Changes to a nanobody against a DUF4242 domain-containing protein

Target, the DUF4242 domain-containing protein from Alphaproteobacteria (possibly one domain of it): MTSEDPLYVPKTGCRMFKVCVYNAEVRELVKSNRSHGLFDDDWAEVHCQQVCASDEGEARQMAEKRYPAKDGFVVSEITALAFTE

Starting binder, a 120-residue nanobody: QVQLQESGGGLVQAGGSLRLSCAASGSDFSYAMLGWYRQAPGKQRELVAAITRYDETDYANSVKGRFTISRDNAANTVYLQMNSLKPEDTAVYYCNVDSVGSPGSPSNYWGQGTQVTVSS

Computed backbone of the complex, before any changes:
């Protein structure tokens, strides 16, 4: 458990966004009582983290690079956090 | 647990080149996002280059066209080729392994750092 996730490293002048992700392939496998070979079953549930980005588009690109759709990941929410423009 | 061993840093004249290597031991390397970060004295750590498992790359604007990140999954190694070095590139360089196998528990590992010093 660490706060040093690369997506949370601040840049000067960045805004903070809440980014929520789950894995749809894991979710489908868990329904069939099976496990994904690469990703824990807990990825069937939504997990959120904060990212520092200039705008929502950049926050989405950062999340999609870390959690590629090709691997089954779905970005279910991106929300600008208050007090960081 | 992932262990990271960095090499290739040192003193070089401006305009020179260095190649940094970071060897990782661990099962998550081929599925990880890999990166190089740097930190100069009195400054915050900044992203230099990142590479996804699909070989998609991203670079800080200050190094585009001069630095190249690459990965060798068979060797569990990430590289940073640094060309046309400038005094402003002087920093401690850290490799980073960011594995997303488990949600909420970061599999985010850092090397000890290697000093790069570019003399004018």
């Amino acid at each position: 458990m660490t706060s040093e996730d690369p997506l949370y490293v601040p840049k000067t002048g960045c805004r903070m966004f809440k980014v929520c992700v789950y894995n749809a392939e894991v979710r489908e496998l868990v329904k069939s009582n099976r496990s994904h070979g690469l990703f824990d079953d807990d990825w069937a549930e939504v997990h959120c983290q904060q990212v520092c980005a200039s705008d929502e588009g950049e926050a989405r690109q950062m999340a999609e690079k870390r959690y590629p759709a090709k691997d089954g990941f779905v970005v279910s929410e991106i929300t600008a956090l208050a007090f960081t423009e | 647990q992932v262990q990271l061993q960095e090499s290739g840093g040192g003193l070089v004249q401006a305009g020179g080149s260095l190649r940094l290597s970071c060897a990782a031991s661990g099962s998550d390397f081929s599925y990880a996002m890999l990166g190089w970060y740097r930190q100069a004295p009195g400054k915050q750590r900044e992203l230099v280059a990142a590479i996804t498992r699909y070989d998609e790359t991203d670079y800080a604007n200050s190094v585009k066209g001069r630095f190249t990140i690459s990965r060798d999954n068979a060797a569990n190694t990430v590289y940073l080729q640094m060309n046309s070095l400038k005094p402003e590139d002087t920093a401690v360089y850290y490799c980073n392994v960011d594995s997303v196998g488990s949600p909420g528990s970061p599999s985010n590992y850092w090397g000890q750092g290697t000093q790069v010093t570019v003399s004018s």

The site spanned the target's N-terminal stretch around Pro6, a segment from Leu38 to His47, and another from Lys65 to Phe73. The binder's CDR1 lay beside the target's Leu38, CDR2 faced Lys65 through Asp71, and CDR3 reached Pro6, Asp40, Trp43 and Arg66. Numbering was sequential along each chain and followed no antibody scheme.

All structures and binding outcomes here were predictions, with no experimental measurements behind them. Each mutant was compared with the parent sequence, meaning the best design up to that point.

The first mutant was Gly101Arg, in CDR3. The glycine hydrogen-bonded through its backbone to the target's Asp40 and Trp43. For Gly101Arg, the predicted binding verdict was favorable, and it became the parent sequence. Arginine kept those bonds, lay against the target's Leu38, and added hydrogen bonds to the backbone of Gly37 and Leu38. The long side chain probably used surface that glycine could not reach, and its charge may have suited the acidic neighborhood of Asp40.

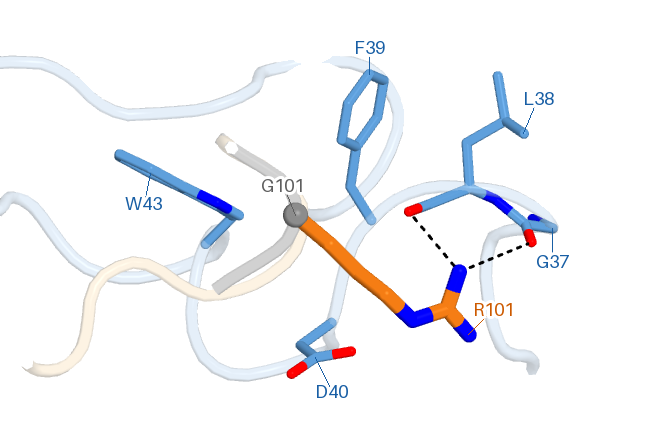
Gly101Arg beside the target's Gly37, Leu38, Phe39, Asp40 and Trp43, with the old side chain gray, the new one orange and target residues blue. Here and below, any dashes link polar atoms that lie close in one sampled model; the description keeps to bonds found in a majority of the models.

Ser99Asp + Ser102Lys altered CDR3 on either side of that arginine. Ser99 had no lasting contact, and Ser102 only grazed the target's Asp40 and Trp43. This variant showed a predicted gain in affinity, and both changes were carried forward. Asp99 stayed off the target, while Lys102 and Pro103 settled against its Asp40. Arg101 gained contact with the target's Phe39 but lost its hydrogen bond to the Leu38 backbone. A positive side chain beside an aspartate was a plausible reason, though the two changes were not separated.

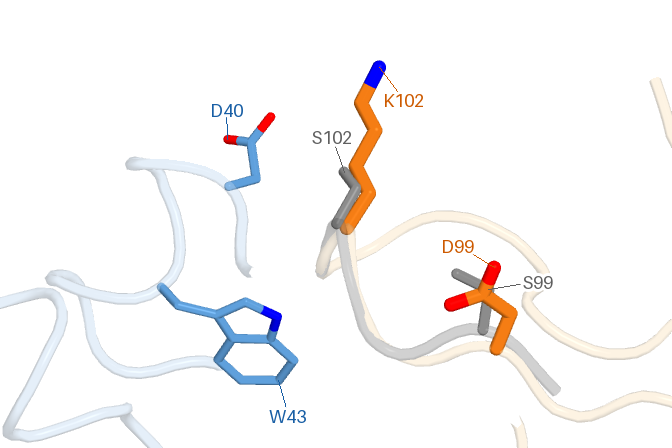
Ser102Lys and Ser99Asp, with the target's Asp40 and Trp43.

Tyr54Ile + Tyr59Leu + Asp98Arg involved CDR2 and CDR3. Tyr54 rested on the target's Pro68, Lys70 and Asp71 and hydrogen-bonded to Asp71. Tyr59 made no regular contact, and Asp98 formed a salt bridge with the target's Arg66. With these changes, modelled binding dropped sharply, and the parent sequence stayed. The binder could not be placed reliably, so no new contacts could be read. Losing the tyrosine ring and putting a positive charge opposite Arg66 were both plausible causes.

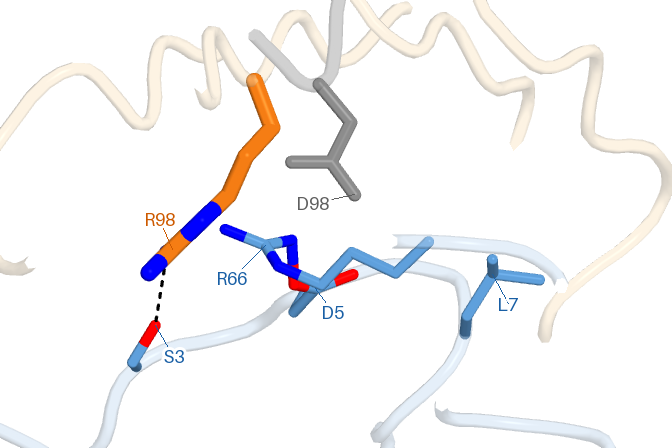
Asp98Arg, with the target's Ser3, Asp5, Leu7 and Arg66.

In Tyr31Trp + Ser107Asp + Asn108Pro, the CDR1 tyrosine had leaned on the target's Leu38. In CDR3, Ser107 had hydrogen-bonded to the target's Arg66, which Asn108 brushed. Predicted affinity went down, and the mutant was set aside. Trp31 still met Leu38, but Asp107 and Pro108 lay by the target's Ser3, and Pro103 lost contact with Asp40. The aspartate formed no salt bridge to replace the serine's hydrogen bond. That loss, or a backbone constrained by proline, may have been responsible.

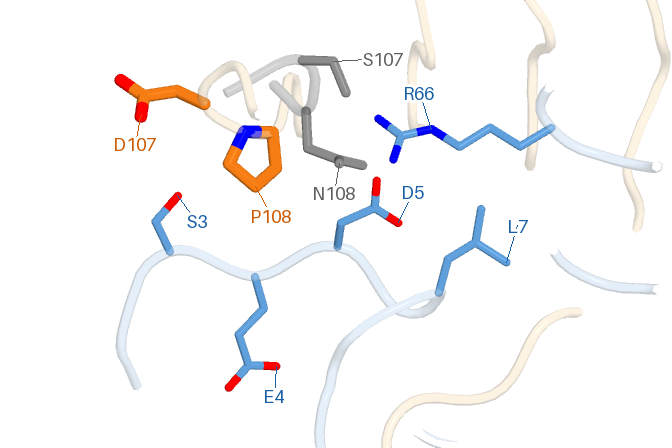
Asn108Pro and Ser107Asp, with the target's Ser3, Glu4, Asp5, Leu7 and Arg66.

Tyr59His + Val100Thr paired a CDR2 position away from the target with one in the middle of the interface. Val100 nestled against the target's Arg66, Tyr67 and Phe73, and its backbone bonded to Trp43. After these changes, computed affinity was about the same, and the parent sequence was retained. His59 made no contact. Thr100 kept everything but the target's Phe73, and Pro103 drew away from Asp40. Threonine's valine-like shape probably let it fit despite its polar hydroxyl.

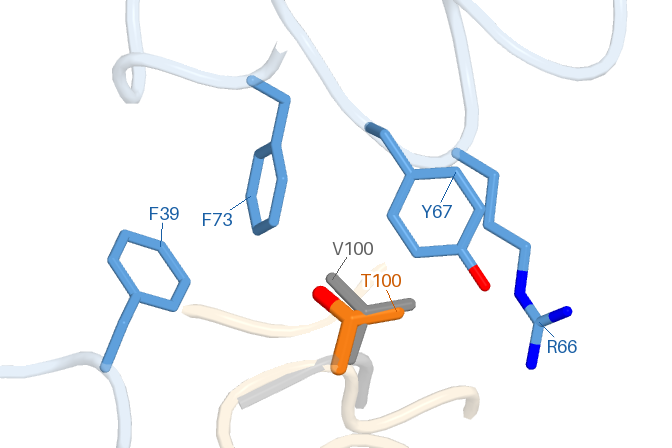
Val100Thr, with the target's Phe39, Arg66, Tyr67 and Phe73.

Asp55Gly + Gly104Ser + Ser105Gly lay at the margins, in CDR2 and CDR3. Gly104 skimmed the target's His47, and the other two residues had no consistent contact. The predicted verdict on binding was favorable, and all three changes entered the parent sequence. None of the new residues held on to the target. The binder even lost a salt bridge from its Glu56 to the target's Lys70, along with the contact between Pro103 and Asp40. The contacts did not explain the gain, although moving glycines might have eased the shapes of the loops.

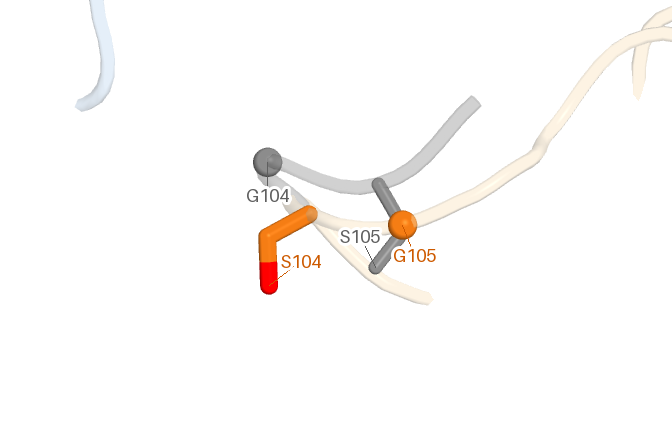
Gly104Ser and Ser105Gly, with no target residue close enough to be drawn.

Arg101Leu replaced a side chain that lay along the target's Leu38 and Phe39, above backbone bonds to Asp40 and Trp43. The variant registered a predicted loss in affinity and was dropped. Leucine preserved all of these contacts, so they did not account for the difference. Hydrophobic packing alone seemed insufficient, and arginine's charge near the target's Asp40 and Asp42 may have mattered even without a salt bridge.

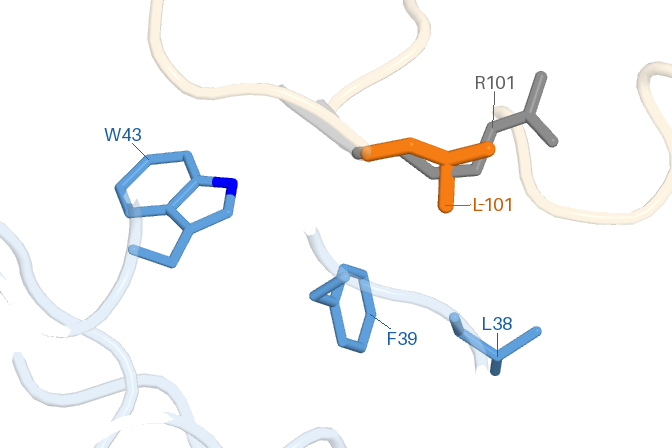
Arg101Leu, with the target's Leu38, Phe39 and Trp43.

Tyr31Ile + Arg101Leu + Lys102Arg combined that leucine with two more changes. Tyr31 and Arg101 shared the target's Leu38, and Lys102 sat against Asp40. Binding fell in the model, leaving the parent sequence in place. Each new residue kept its predecessor's partners. The leucine had been unfavorable alone and could have explained this result too, so little was learned about Ile31 or Arg102.

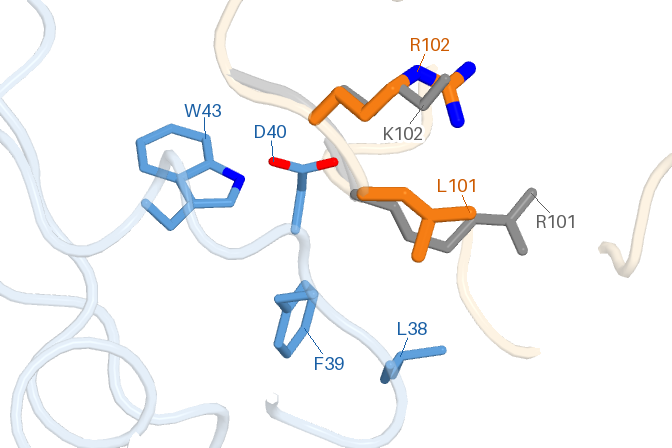
Arg101Leu and Lys102Arg, with the target's Leu38, Phe39, Asp40 and Trp43.

Asp98Ile + Asn108His changed two CDR3 residues that touched the target's Pro6. Asp98 also held the salt bridge to Arg66, and Asn108 reached Asp5. Predicted affinity was essentially flat, and neither change was kept. Ile98 and the binder's Met33 now rested against the target's Arg66, with His108 just within reach of it, while Arg101 left Phe39. Nonpolar packing along the arginine side chain may have made up for the lost salt bridge.

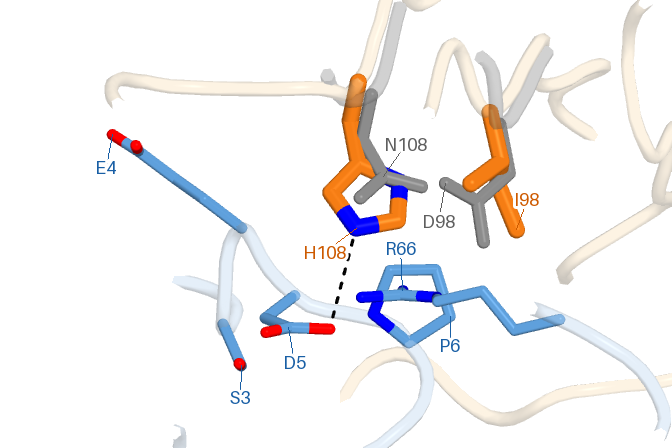
Asn108His and Asp98Ile, with the target's Ser3, Glu4, Asp5, Pro6 and Arg66.

Asp98Val + Lys102Arg again replaced the aspartate paired with the target's Arg66, this time along with the lysine beside Asp40. Afterward, computed affinity was roughly unchanged, and the parent sequence stood. Val98 and Met33 contacted the target's Arg66, Arg102 stayed on Asp40, and Arg101 again lost Phe39. The similar results with isoleucine and valine suggested that the salt bridge was replaceable, and position 102 appeared to accept either positive residue.

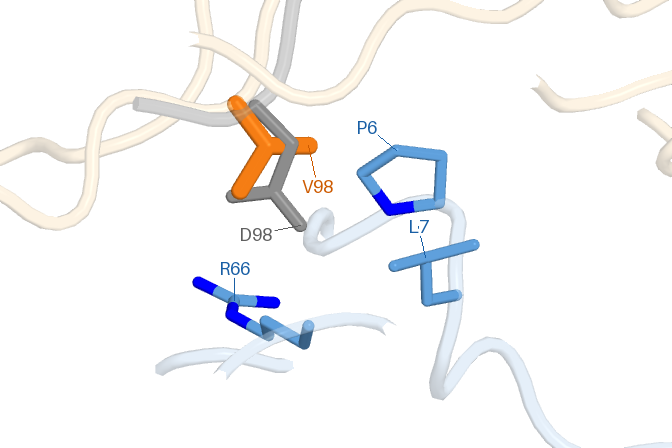
Asp98Val, with the target's Pro6, Leu7 and Arg66.

Tyr31Met + Pro103Ile removed the tyrosine on the target's Leu38 and a CDR3 proline seated against Asp42, Trp43 and His47. The modelled verdict was unfavorable, and the mutant was not kept. Met31 made only glancing contact with the target's Leu38 and Phe39. Ile103 kept the proline's partners and added packing and a backbone hydrogen bond to Asp40. However, Arg101 lost its backbone bond to the target's Trp43, and Arg53 no longer lay against Asp71. Proline may have held the loop in register, though the weaker contact at position 31 could also have contributed.

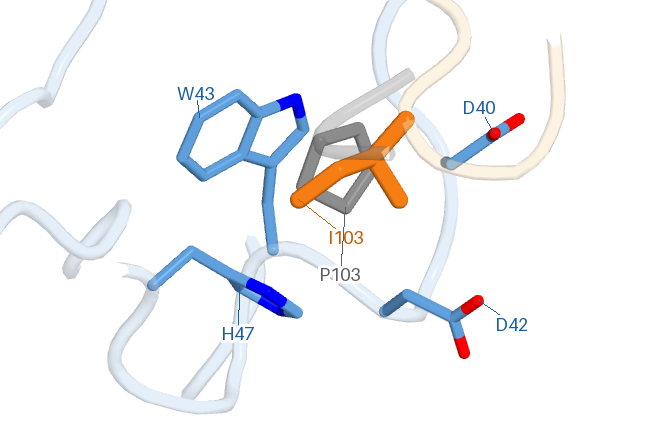
Pro103Ile, with the target's Asp40, Asp42, Trp43 and His47.

Asn96Lys sat at the base of CDR3, where asparagine lightly touched the target's Pro6. This variant gave a computed loss in affinity and was discarded. Lys96 made no lasting contact, and the binder's Asn108 lost its hold on Pro6. The longer, charged side chain perhaps disturbed the way the loop base met the target's N-terminal stretch.

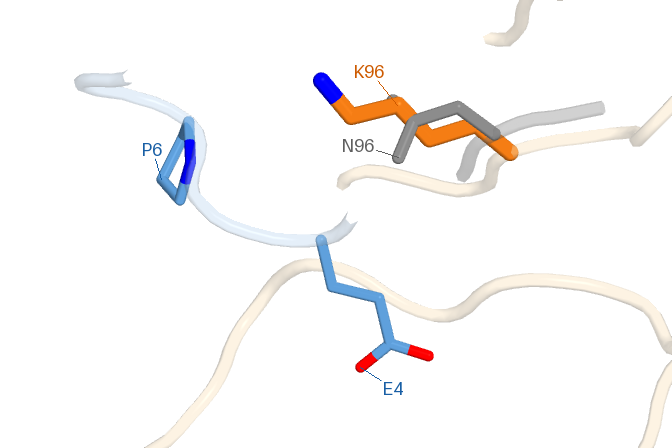
Asn96Lys, with the target's Glu4 and Pro6.

Arg101Gly + Lys102Ser restored the starting residues where arginine covered the target's Leu38 and Phe39 and lysine met Asp40. Modelled binding dropped, so the parent sequence kept both positive residues. The backbone bonds at position 101 survived and Ser102 hydrogen-bonded to the target's Asp40, but the packing from both positions was gone. The binder's Met33 also left the target's Lys65. The result supported the idea that these long, basic side chains still contributed after the later loop changes.

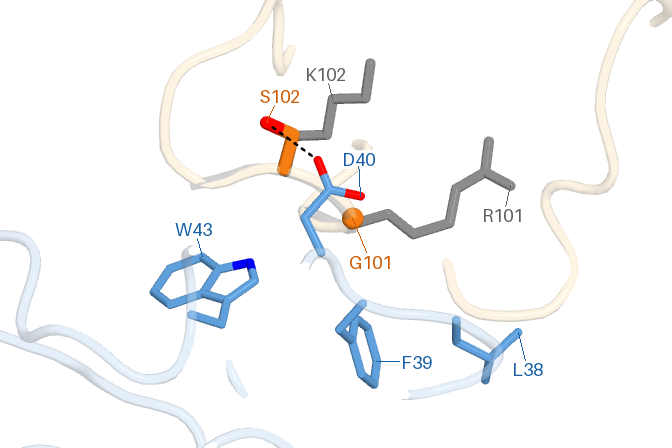
Arg101Gly and Lys102Ser, with the target's Leu38, Phe39, Asp40 and Trp43.

Tyr54Leu was a single change to the CDR2 residue that spanned the target's Pro68, Lys70 and Asp71 and hydrogen-bonded to Asp71. Predicted affinity was down, and the tyrosine stayed. Leucine reached only Lys70. The binder's Arg53 also lost its packing with the target's Asp71, and Met33 its contact with Lys65. Tyrosine probably suited this spot by offering both a broad ring and a hydrogen-bonding group, which fit the earlier loss in the mutant containing Ile54.

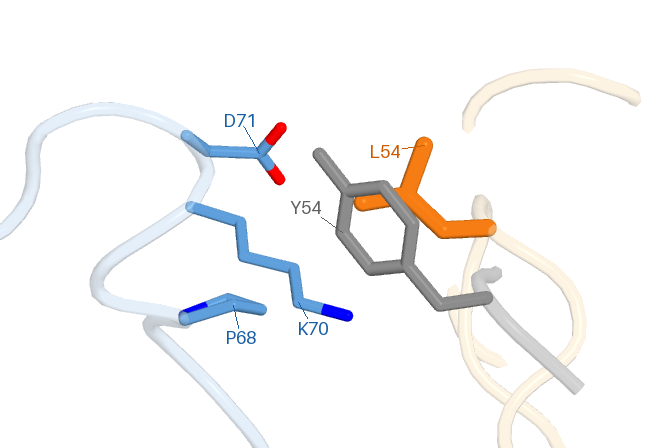
Tyr54Leu, with the target's Pro68, Lys70 and Asp71.

Asp58Thr + Val100Pro + Arg101Gly involved three separate patches. Asp58, in CDR2, formed a salt bridge with the target's Lys65. Val100 met Arg66, Tyr67 and Phe73, and Arg101 met Leu38 and Phe39. After these changes, predicted affinity was far lower, and none was adopted. Thr58 made only a hydrogen bond to the target's Lys65, Pro100 packed against Tyr67 alone, and Gly101 offered just its backbone. The binder's Asn108 also slipped off Pro6. The bonds to the target's Asp40 and Trp43 remained, so the combined side-chain losses were the likely cause.

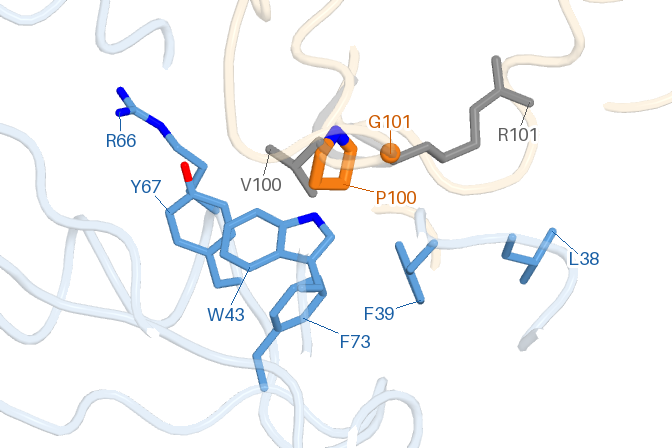
Val100Pro and Arg101Gly, with the target's Leu38, Phe39, Trp43, Arg66, Tyr67 and Phe73.

Tyr31Phe + Val100Ile made conservative changes to the residue on the target's Leu38 and the one against Arg66, Tyr67 and Phe73. The computed binding verdict was neutral, and the parent sequence remained. Phe31 kept its contact, while Ile100 retained valine's partners and also reached the target's Phe39. The hydroxyl at position 31 seemed dispensable, and the extra carbon at 100 brought no evident benefit.

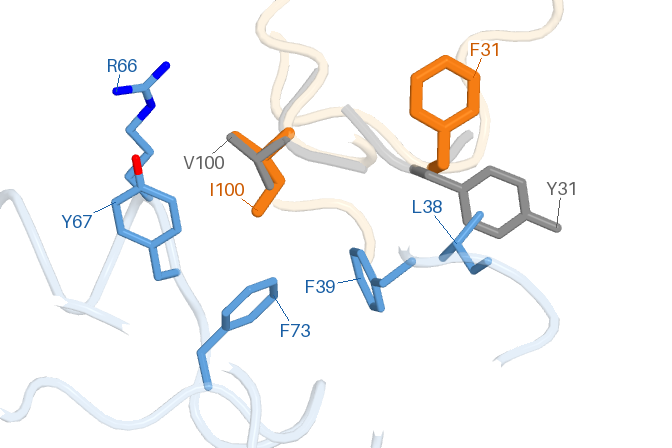
Val100Ile and Tyr31Phe, with the target's Leu38, Phe39, Arg66, Tyr67 and Phe73.

The best design carried Asp55Gly + Ser99Asp + Gly101Arg + Ser102Lys + Gly104Ser + Ser105Gly. It was predicted to bind far better than the starting binder, with moderate confidence in the modelled interface.

Final binder: QVQLQESGGGLVQAGGSLRLSCAASGSDFSYAMLGWYRQAPGKQRELVAAITRYGETDYANSVKGRFTISRDNAANTVYLQMNSLKPEDTAVYYCNVDDVRKPSGPSNYWGQGTQVTVSS

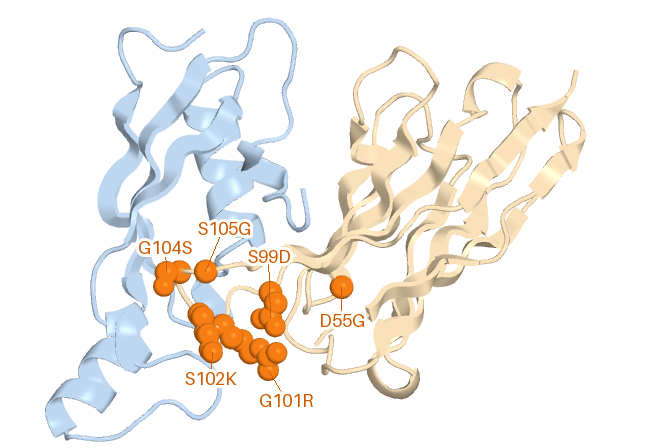
The whole final complex, with the target pale blue, the binder pale orange and the side chains that differ from the start as orange spheres.

Against this target, the predictions favored a CDR3 whose backbone at positions 100 and 101 bonded to the target's Trp43 and Asp40. They preferred arginine at binder position 101, over the target's Leu38 and Phe39, and lysine or apparently arginine at 102, beside Asp40. Position 100 accepted valine, isoleucine or threonine against the target's Arg66 and Tyr67, and position 98 took aspartate or a branched nonpolar residue next to Arg66. In CDR2, the favored design kept Tyr54 across the target's Pro68, Lys70 and Asp71, with salt bridges from Arg53 to Asp71 and from Asp58 to Lys65. Tyrosine or phenylalanine served at binder position 31. The predicted gain from the changes at 55, 104 and 105 belonged to the three together and had no explanation in the contacts.

The clearest things to avoid, each predicted to weaken binding on its own, were leucine at binder position 54 or 101 and lysine at 96. Arginine at 98, proline at 100 or 108, and replacement of Asp58, Pro103 or Ser107 appeared only in unfavorable combinations, so the predictions argued against them with less certainty.